The target is benzoate-CoA ligase from bacteria, possibly one domain of it.

Target sequence: MSIIGIARQFNAAAIFIDTHMEKGRQDRPAIVCGERTVSYGALYENVNRFGNVLRDRDVRMEERVAILLPDIPEFAFTFFGTIKIGAVAVPLNTLLGPEEYEYLLDDSRARLLVVHVSLLEAILEIRDRLKYLRHIVVCGGDGADYPRATE

Starting binder: RRRWTRKEFRIYAPVDDEDRDAALAVLLAFAATMASRNAGLPRVSISIFEVDDDDDDLFVLTRTWYTRDR

Predicted complex (target, then binder):
């Protein structure tokens, strides 16, 4: 059973976060990573913010969002945010090279890629050859969205 | 000289009776993405445990890995 199939069918991800907010658990820790603690309140806010980033970039229900991030809280924000708007999360292995990413991004037909700044150079090397990708959102570093190669 | 820093990612999921299946499904989906996204890394562990807490039970997903300093 593929991990992507489970994530696509799991509307409970949206319910999972919302339920804890409804029960007054906004101050409870949800994610701990290194010295970062993310409460359920902060998780809720960041998940919704990312969902809005997707909507603002015209990502529709059942369209694919590729996620190229290490195991940091931002992965959870993008994963849940993608699922919450009904899009399909496509998490990518972080240990690949540019040619593998080119293949996977075209094969998945992902409309948007979220990429950690440490992996951005590999993506920029192949950006102009990608057939379907419209937007790149950069996480980490200085934090700015990168437009498609012409932007 | 080799120095390794232990890194840890944890998700805490409080569990009521009515939330139990949903919470576990979310954590299993995360565990599966972590296994897939990190295939090829040495000494990666992923575990999900249920922990009794005074207020309510918790599922806790823990992922541990190591990086070399500098």
């Amino acid at each position: 059973m593929s991990i992507i199939g489970i994530a696509r069918q799991f509307n409970a991800a949206a319910i999972f976060i919302d339920t804890h907010m409804e029960k007054g658990r906004q101050d409870r820790p949800a994610i701990v990573c290194g010295e970062r603690t993310v409460s359920y309140g902060a998780l809720y806010e960041n998940v919704n913010r990312f969902g809005n980033v997707l909507r603002d970039r015209d990502v529709r229900m059942e369209e694919r969002v590729a996620i190229l991030l290490p195991d940091i809280p931002e992965f959870a924000f993008t994963f849940f945010g993608t699922i919450k708007i009904g899009a399909v999360a496509v998490p990518l292995n972080t240990l690949l090279g540019p040619e593998e990413y080119e293949y996977l991004l075209d094969d998945s037909r992902a409309r948007l890629l979220v990429v950690h700044v440490s992996l951005l150079e590999a993506i920029l090397e192949i950006r102009d050859r990608l057939k379907y990708l419209r937007h790149i959102v950069v996480c980490g570093g200085d934090g700015a969205d990168y437009p498609r190669a012409t932007e | 000289r080799r120095r390794w820093t232990r890194k840890e990612f944890r998700i805490y999921a409080p569990v009521d009776d009515e939330d139990r299946d949903a919470a576990l499904a979310v954590l299993l989906a995360f565990a599966a993405t972590m296994a897939s996204r990190n295939a090829g890394l040495p000494r990666v562990s992923i575990s999900i445990f249920e922990v009794d807490d005074d207020d309510d039970d918790l599922f806790v997903l823990t992922r541990t890995w190591y990086t070399r300093d500098r």

Every structure and every effect on binding described here was computed, not observed in an experiment.

The opening variant paired two binder swaps, I11M on the first strand and N38K at the end of the first helix. It was predicted to be tolerated, with no real gain, so the working design stayed as it was. I11 had only grazed the target's A30 and I31, while M11 packed against I31 and F80. At the other site, N38 had hydrogen-bonded to the target's D71, and K38 kept only loose contact there. A possible reading is that the added nonpolar contact offset the lost hydrogen bond.

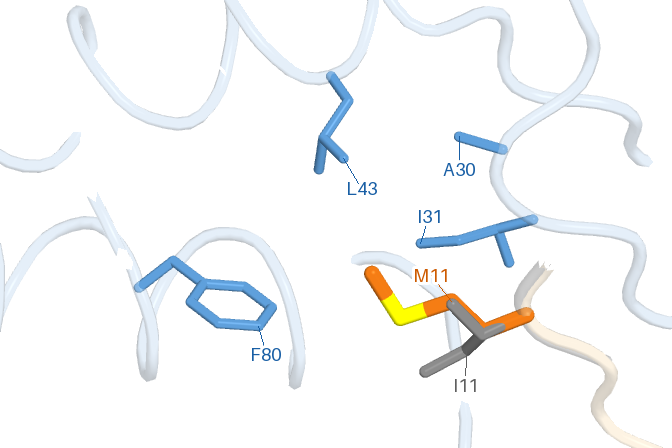
Close-up of the binder swap I11M, with the old side chain in gray, the new one in orange, and the target's A30, I31, L43 and F80 in blue. Only one of the repeated predictions is pictured each time, with dashes for its possible hydrogen bonds; the text follows the consensus of the predictions, so the two can differ.

Next came A22W and T33I, both on the first helix. Predicted affinity hardly moved, and neither swap was kept. A22 had no steady partner, and W22 found the target's A12. Position 33 touched the target's F75, F79 and P91 before and after. Isoleucine is more nonpolar than threonine, but it reached no new residue, which may be why little changed.

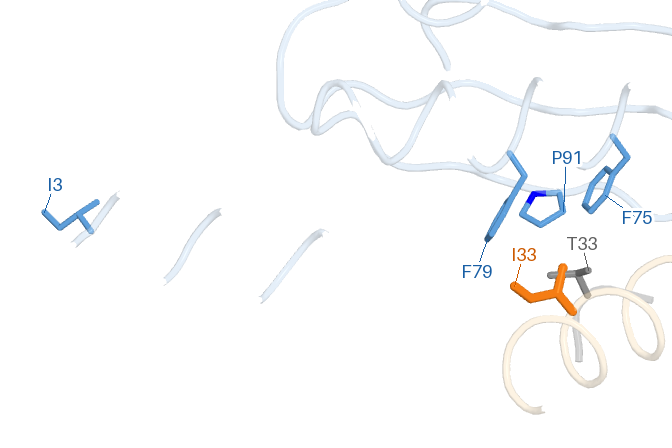
Close-up of the binder swap T33I, with the target's I3, F75, F79 and P91.

The following variant combined F30K, in the middle of the first helix, with D56Y, in a loop. It was predicted to be severely damaging, and the working design was left alone. F30 had sat among the target's F75, A76, F79 and F80, and D56 had formed salt bridges with the target's R25 and R28. The model could not place the new variant reliably, so its new contacts cannot be read. A charged lysine is likely a poor fit for such a nonpolar patch, though this pair alone cannot say which swap did the harm.

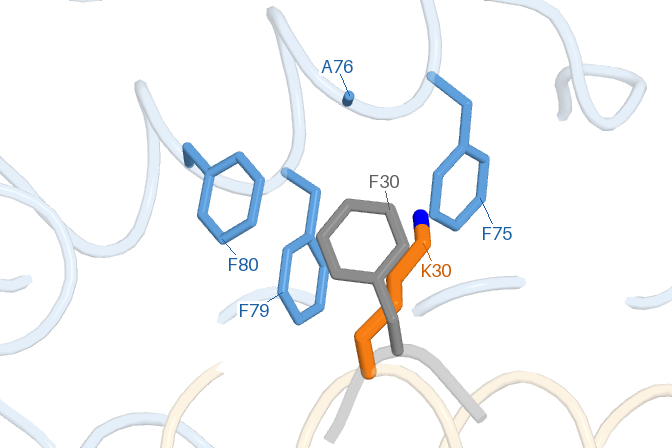
Close-up of the binder swap F30K, with the target's F75, A76, F79 and F80.

R10Q on the first strand was then joined with S36T on the first helix. This variant was expected to be a stronger binder, and both swaps entered the working design. Position 10 paired backbone to backbone with the target's V32 before and after, and position 36 stayed only loosely in touch with the target's N93. The direct contacts therefore do not explain the gain. Small shifts appeared elsewhere: I11 now reached the target's F16, and V26 reached A12.

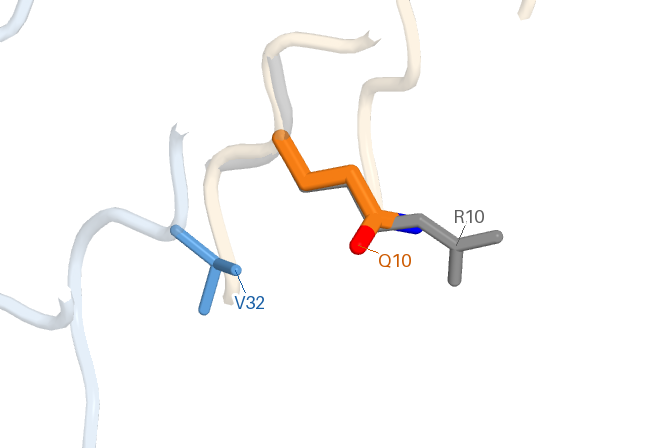
Close-up of the binder swap R10Q, with the target's V32.

A23Q and A25R, both on the first helix, formed the next variant. The modelled interaction got stronger, and both swaps were carried forward. Neither alanine had a steady contact in the working design. The side chain of Q23 hydrogen-bonded to the backbone of the target's I15 and to H20, and R25 lay against the target's F10. Longer side chains probably reached target residues that alanine could not, but the two contributions cannot be separated.

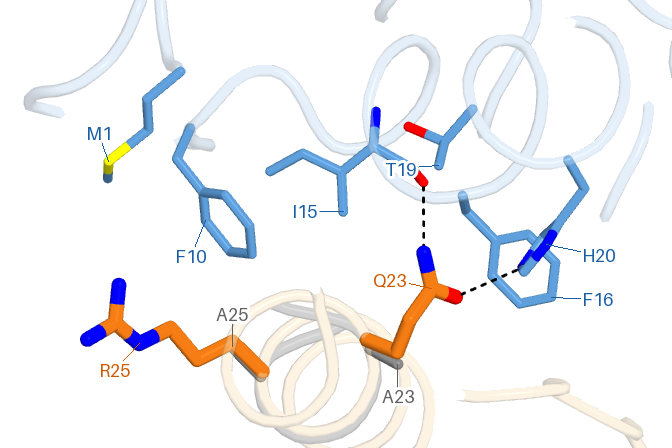
Close-up of the binder swaps A23Q and A25R, with the target's M1, F10, I15, F16, T19 and H20.

Another variant put F30L and R37K together on the first helix. Both were predicted to be tolerated, and the working design did not change. L30 kept the target's F79 and F80 but let go of F75 and A76. K37 held the salt bridge with the target's D71 and the hydrogen bond to the backbone of L69, while losing its packing on P91 and L92. Leucine is still nonpolar and lysine still positive, which may be why the pair cost so little.

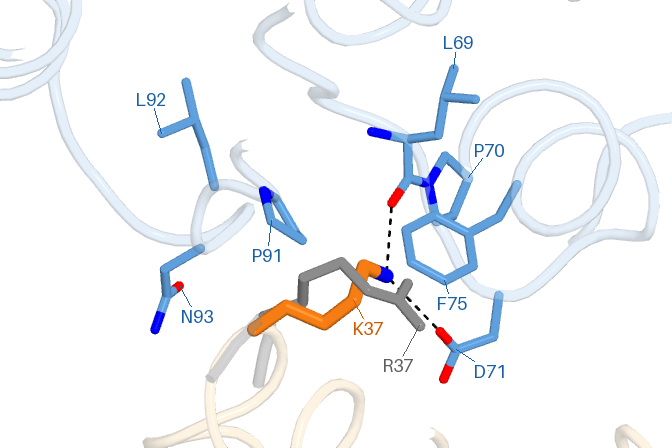
Close-up of the binder swap R37K, with the target's L69, P70, D71, F75, P91, L92 and N93.

A13L on the first strand was tried with D19N in the loop that follows. Predicted affinity stayed about level, and neither swap was adopted. L13 packed on the target's F16 and H20, which A13 had only brushed. N19 gave up the salt bridge between D19 and the target's K23, as an uncharged side chain must. Q23 also lost its contacts with I15 and H20, so new packing may have been balanced by lost polar contacts.

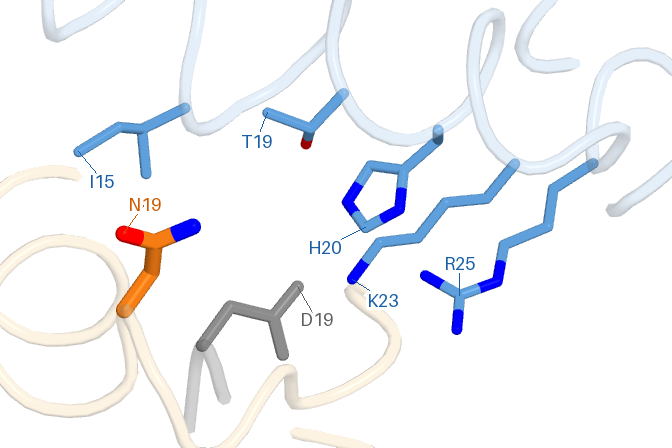
Close-up of the binder swap D19N, with the target's I15, T19, H20, K23 and R25.

F9I, on the first strand, was paired with F30H, on the first helix. The variant was expected to be a weaker binder and was set aside. I9 still covered the target's I31, C33, D71 and I72 but no longer touched P73. H30 only skimmed F75, A76 and F80, where F30 had packed firmly. Both swaps removed a large nonpolar ring, a plausible cause of the loss, though the blame cannot be divided.

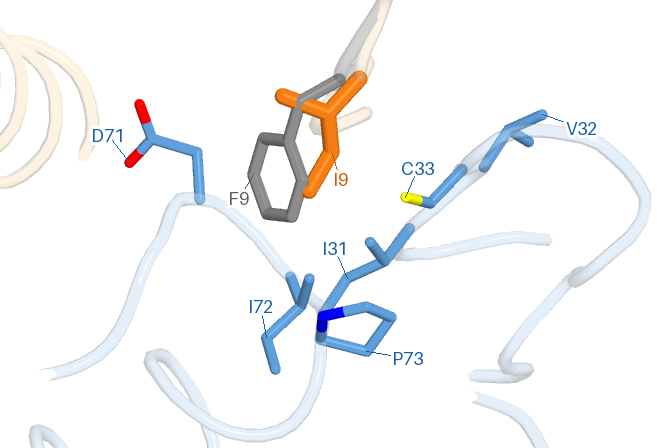
Close-up of the binder swap F9I, with the target's I31, V32, C33, D71, I72 and P73.

D19R was then combined with L41M, in the loop after the first helix. Predicted affinity was essentially unchanged, and the working design stood. R19 lost the salt bridge with the target's K23, as expected when like charges meet, and lay against T19 instead. M41 kept L41's packing on the target's L95. Methionine is nonpolar like leucine, which suits that contact.

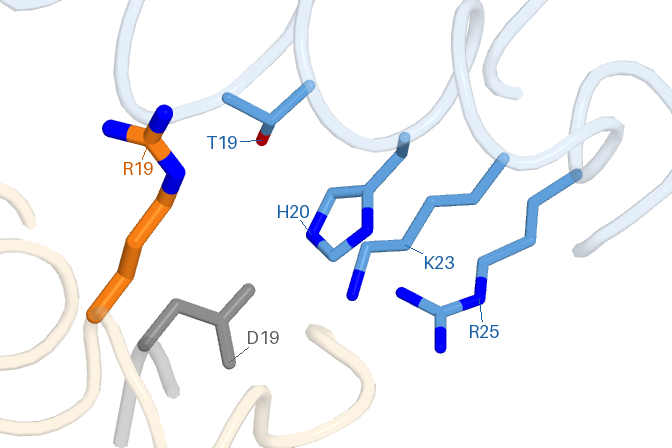
Close-up of the binder swap D19R, with the target's T19, H20, K23 and R25.

L27M on the first helix was tested alongside L41F. The pair was predicted to be damaging and was not kept. M27 grazed the target's F16 just as L27 had, and F41 still packed on L95. Away from the swapped sites, T33 lost its contact with the target's F75, and R37 lost a backbone hydrogen bond to T94. These changes may contribute, but the contacts at the swapped positions do not account for the drop.

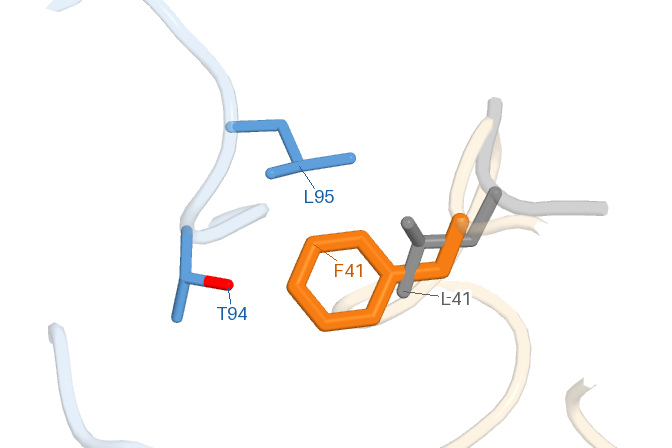
Close-up of the binder swap L41F, with the target's T94 and L95.

Two neighbours on the first strand changed together in F9W and Q10I. The modelled interaction got weaker, so F9 and Q10 remained. W9 kept the target's I31, C33, D71 and I72 and exchanged P73 for F75. I10 preserved the backbone pairing with V32. Nearby, Y12 lost V32 and M34 lost D71. Tryptophan's bulk may have disturbed the surroundings, but Q10I cannot be cleared.

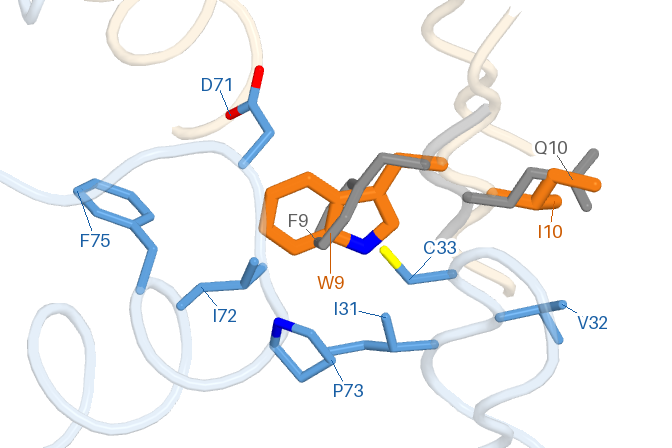
Close-up of the binder swaps F9W and Q10I, with the target's I31, V32, C33, D71, I72, P73 and F75.

L41M came up again, this time with D56T. The pair was predicted to be tolerated, and the working design carried on unaltered. M41 once more packed on the target's L95. T56, having no charge, lost the salt bridge with the target's R28 and merely grazed it. That one charge pair seems to matter little to the prediction.

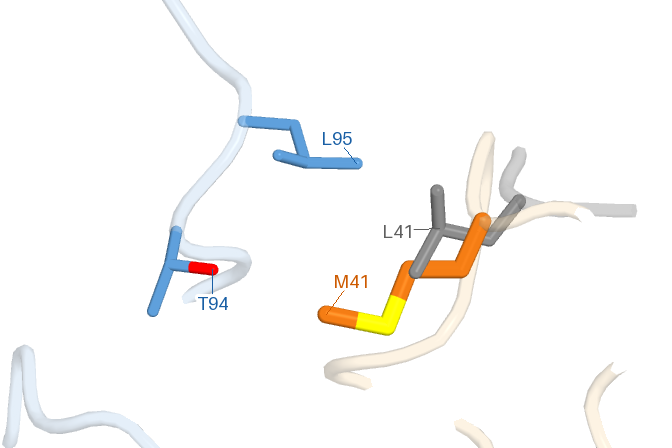
Close-up of the binder swap L41M, with the target's T94 and L95.

I11Y on the first strand was joined with A22G on the first helix. Predicted affinity fell sharply, and both swaps were dropped. Y11 actually touched more of the target, adding A30 and I31 to F16, while G22 lost a faint contact with I15. The salt bridge from D19 to K23 and the hydrogen bonds from Q23 to I15 and H20 disappeared. Glycine tends to loosen helices, which may have contributed, but the pair leaves the cause open.

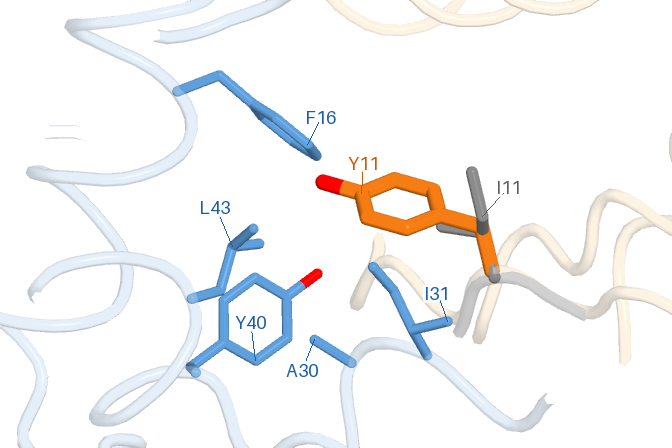
Close-up of the binder swap I11Y, with the target's F16, A30, I31, Y40 and L43.

The next variant brought A13Y together with D56M. It was expected to bind about as well as the working design, which was retained. Y13 packed on the target's F16 and H20, and its side chain hydrogen-bonded to the backbone of I15. M56 replaced a salt bridge with R28 by packing on it. Q23 lost its hydrogen bonds to I15 and H20, so Y13 may simply have taken over part of its role.

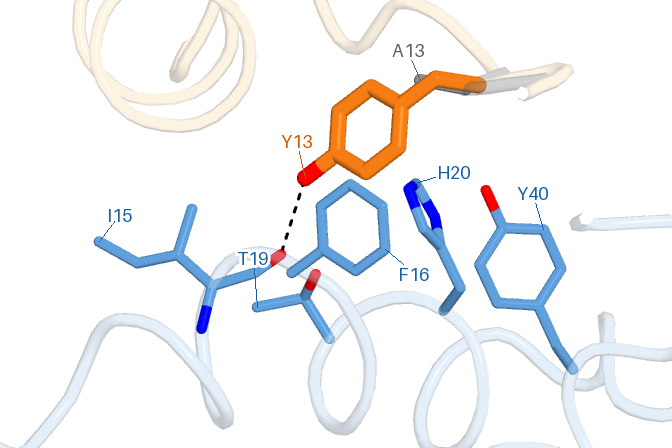
Close-up of the binder swap A13Y, with the target's I15, F16, T19, H20 and Y40.

Y12R and P14I, both on the first strand, were made together. This variant was predicted to be advantageous, and both swaps joined the working design. R12 kept its backbone hydrogen bonds with the target's A30 and Y40, trading side-chain contact with V32 for A30. I14 packed on H20, R25, R28 and Y40, one residue more than P14, and its backbone hydrogen-bonded to H20 and Y40. The fuller set of contacts at position 14 may have helped, though the share due to Y12R is unknown.

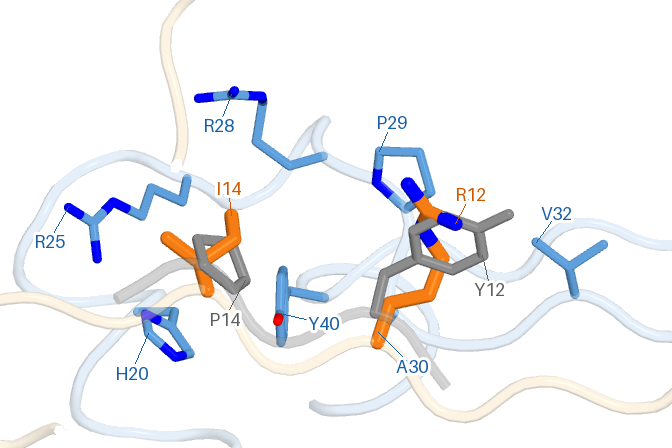
Close-up of the binder swaps Y12R and P14I, with the target's H20, R25, R28, P29, A30, V32 and Y40.

I11V was next, combined with a return of F30L. Predicted affinity was nearly the same, and neither swap was taken up. V11 still met the target's F16 but gave up I31. L30 again kept F79 and F80 without F75 and A76. Both replacements are smaller yet still nonpolar, which fits the mild result.

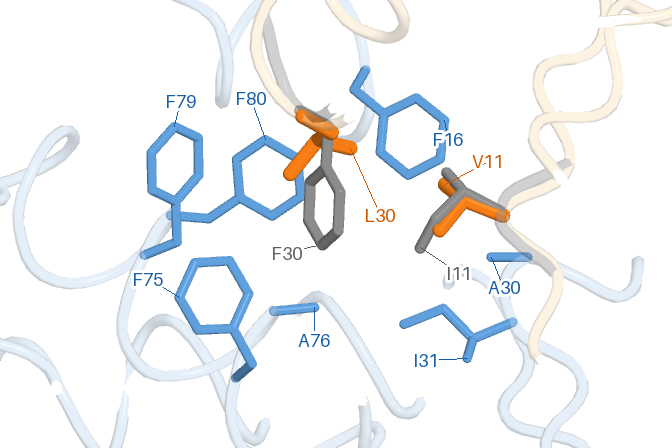
Close-up of the binder swaps I11V and F30L, with the target's F16, A30, I31, F75, A76, F79 and F80.

E8T, at the start of the first strand, was paired with R63V, on the third. The variant was expected to be a stronger binder, and both swaps were kept. This came despite visible losses: T8 no longer shared a backbone pairing with the target's G34, and V63 lost the salt bridge with D71. R37 and N38 still engaged D71, so R63's charge may have been redundant there. What produced the gain is not clear from the contacts.

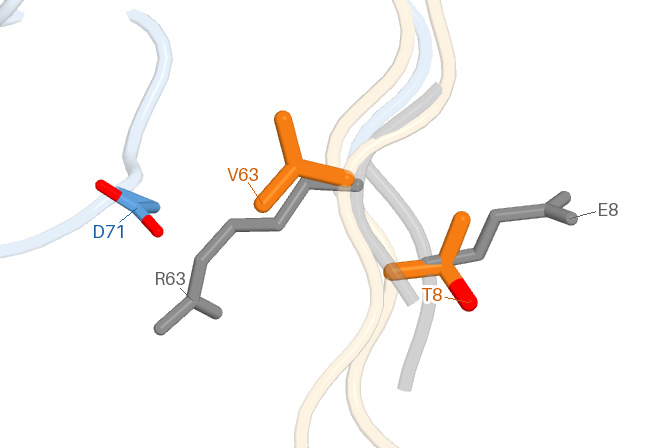
Close-up of the binder swaps E8T and R63V, with the target's D71.

I14F on the first strand was tried with N38K. The pair was predicted to be damaging, leaving the working design in place. F14 lost the backbone hydrogen bond to the target's Y40 and the packing on H20. K38 formed a salt bridge with D71, as opposite charges would, but T36 and R37 lost backbone hydrogen bonds to N93. Phenylalanine's bulk may fit less well at position 14, though N38K could share the blame.

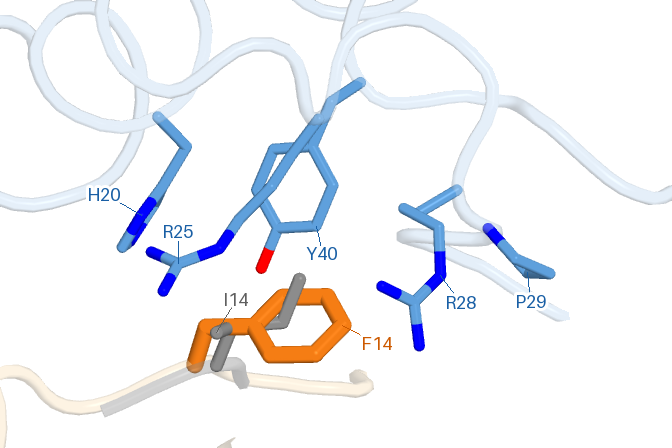
Close-up of the binder swap I14F, with the target's H20, R25, R28, P29 and Y40.

The best design overall therefore carried E8T, R10Q, Y12R, P14I, A23Q, A25R, S36T and R63V, and it was predicted to bind far better than the starting binder.

Final binder: RRRWTRKTFQIRAIVDDEDRDAQLRVLLAFAATMATRNAGLPRVSISIFEVDDDDDDLFVLTVTWYTRDR

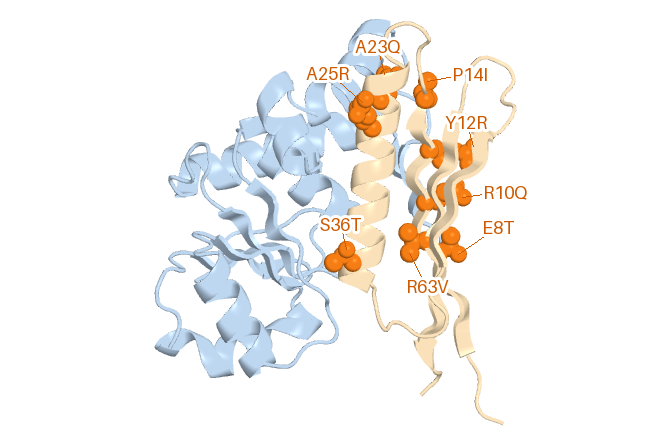
The whole final complex, with the target in pale blue, the binder in pale orange, and the side chains that differ from the start as orange spheres.

What does this target want from a binder? The predictions favor a nonpolar core. F30 faces the target's F75, A76, F79 and F80; leucine was tolerated there, while variants with lysine or histidine fared worse. Since D56T and D56M were tolerated in other pairs, F30K is the likelier culprit in its own. F9 covers I31, C33 and I72, and both variants that replaced it lost predicted affinity, always with a partner swap. Position 11 accepted methionine and valine; tyrosine is best avoided, though A22G accompanied it. Position 41 accepted methionine against L95, while phenylalanine there remains doubtful.

Around this core, the predictions favor matching charge and polarity. A positive side chain at 37 suits the target's D71, and lysine served about as well as arginine. Acids at 16, 53 and 56 face the target's K23, R25 and R28, but 56 could lose its charge at little cost, and so could 19. On the first strand, backbone pairing of positions 10 and 12 with V32 and A30 held through every swap made there. Isoleucine looks favorable at 14 and glutamine at 23, although each arrived with a partner. The main things to avoid are charge or strong polarity at position 30 and changes to F9, and a new contact should not be taken as proof of a better binder.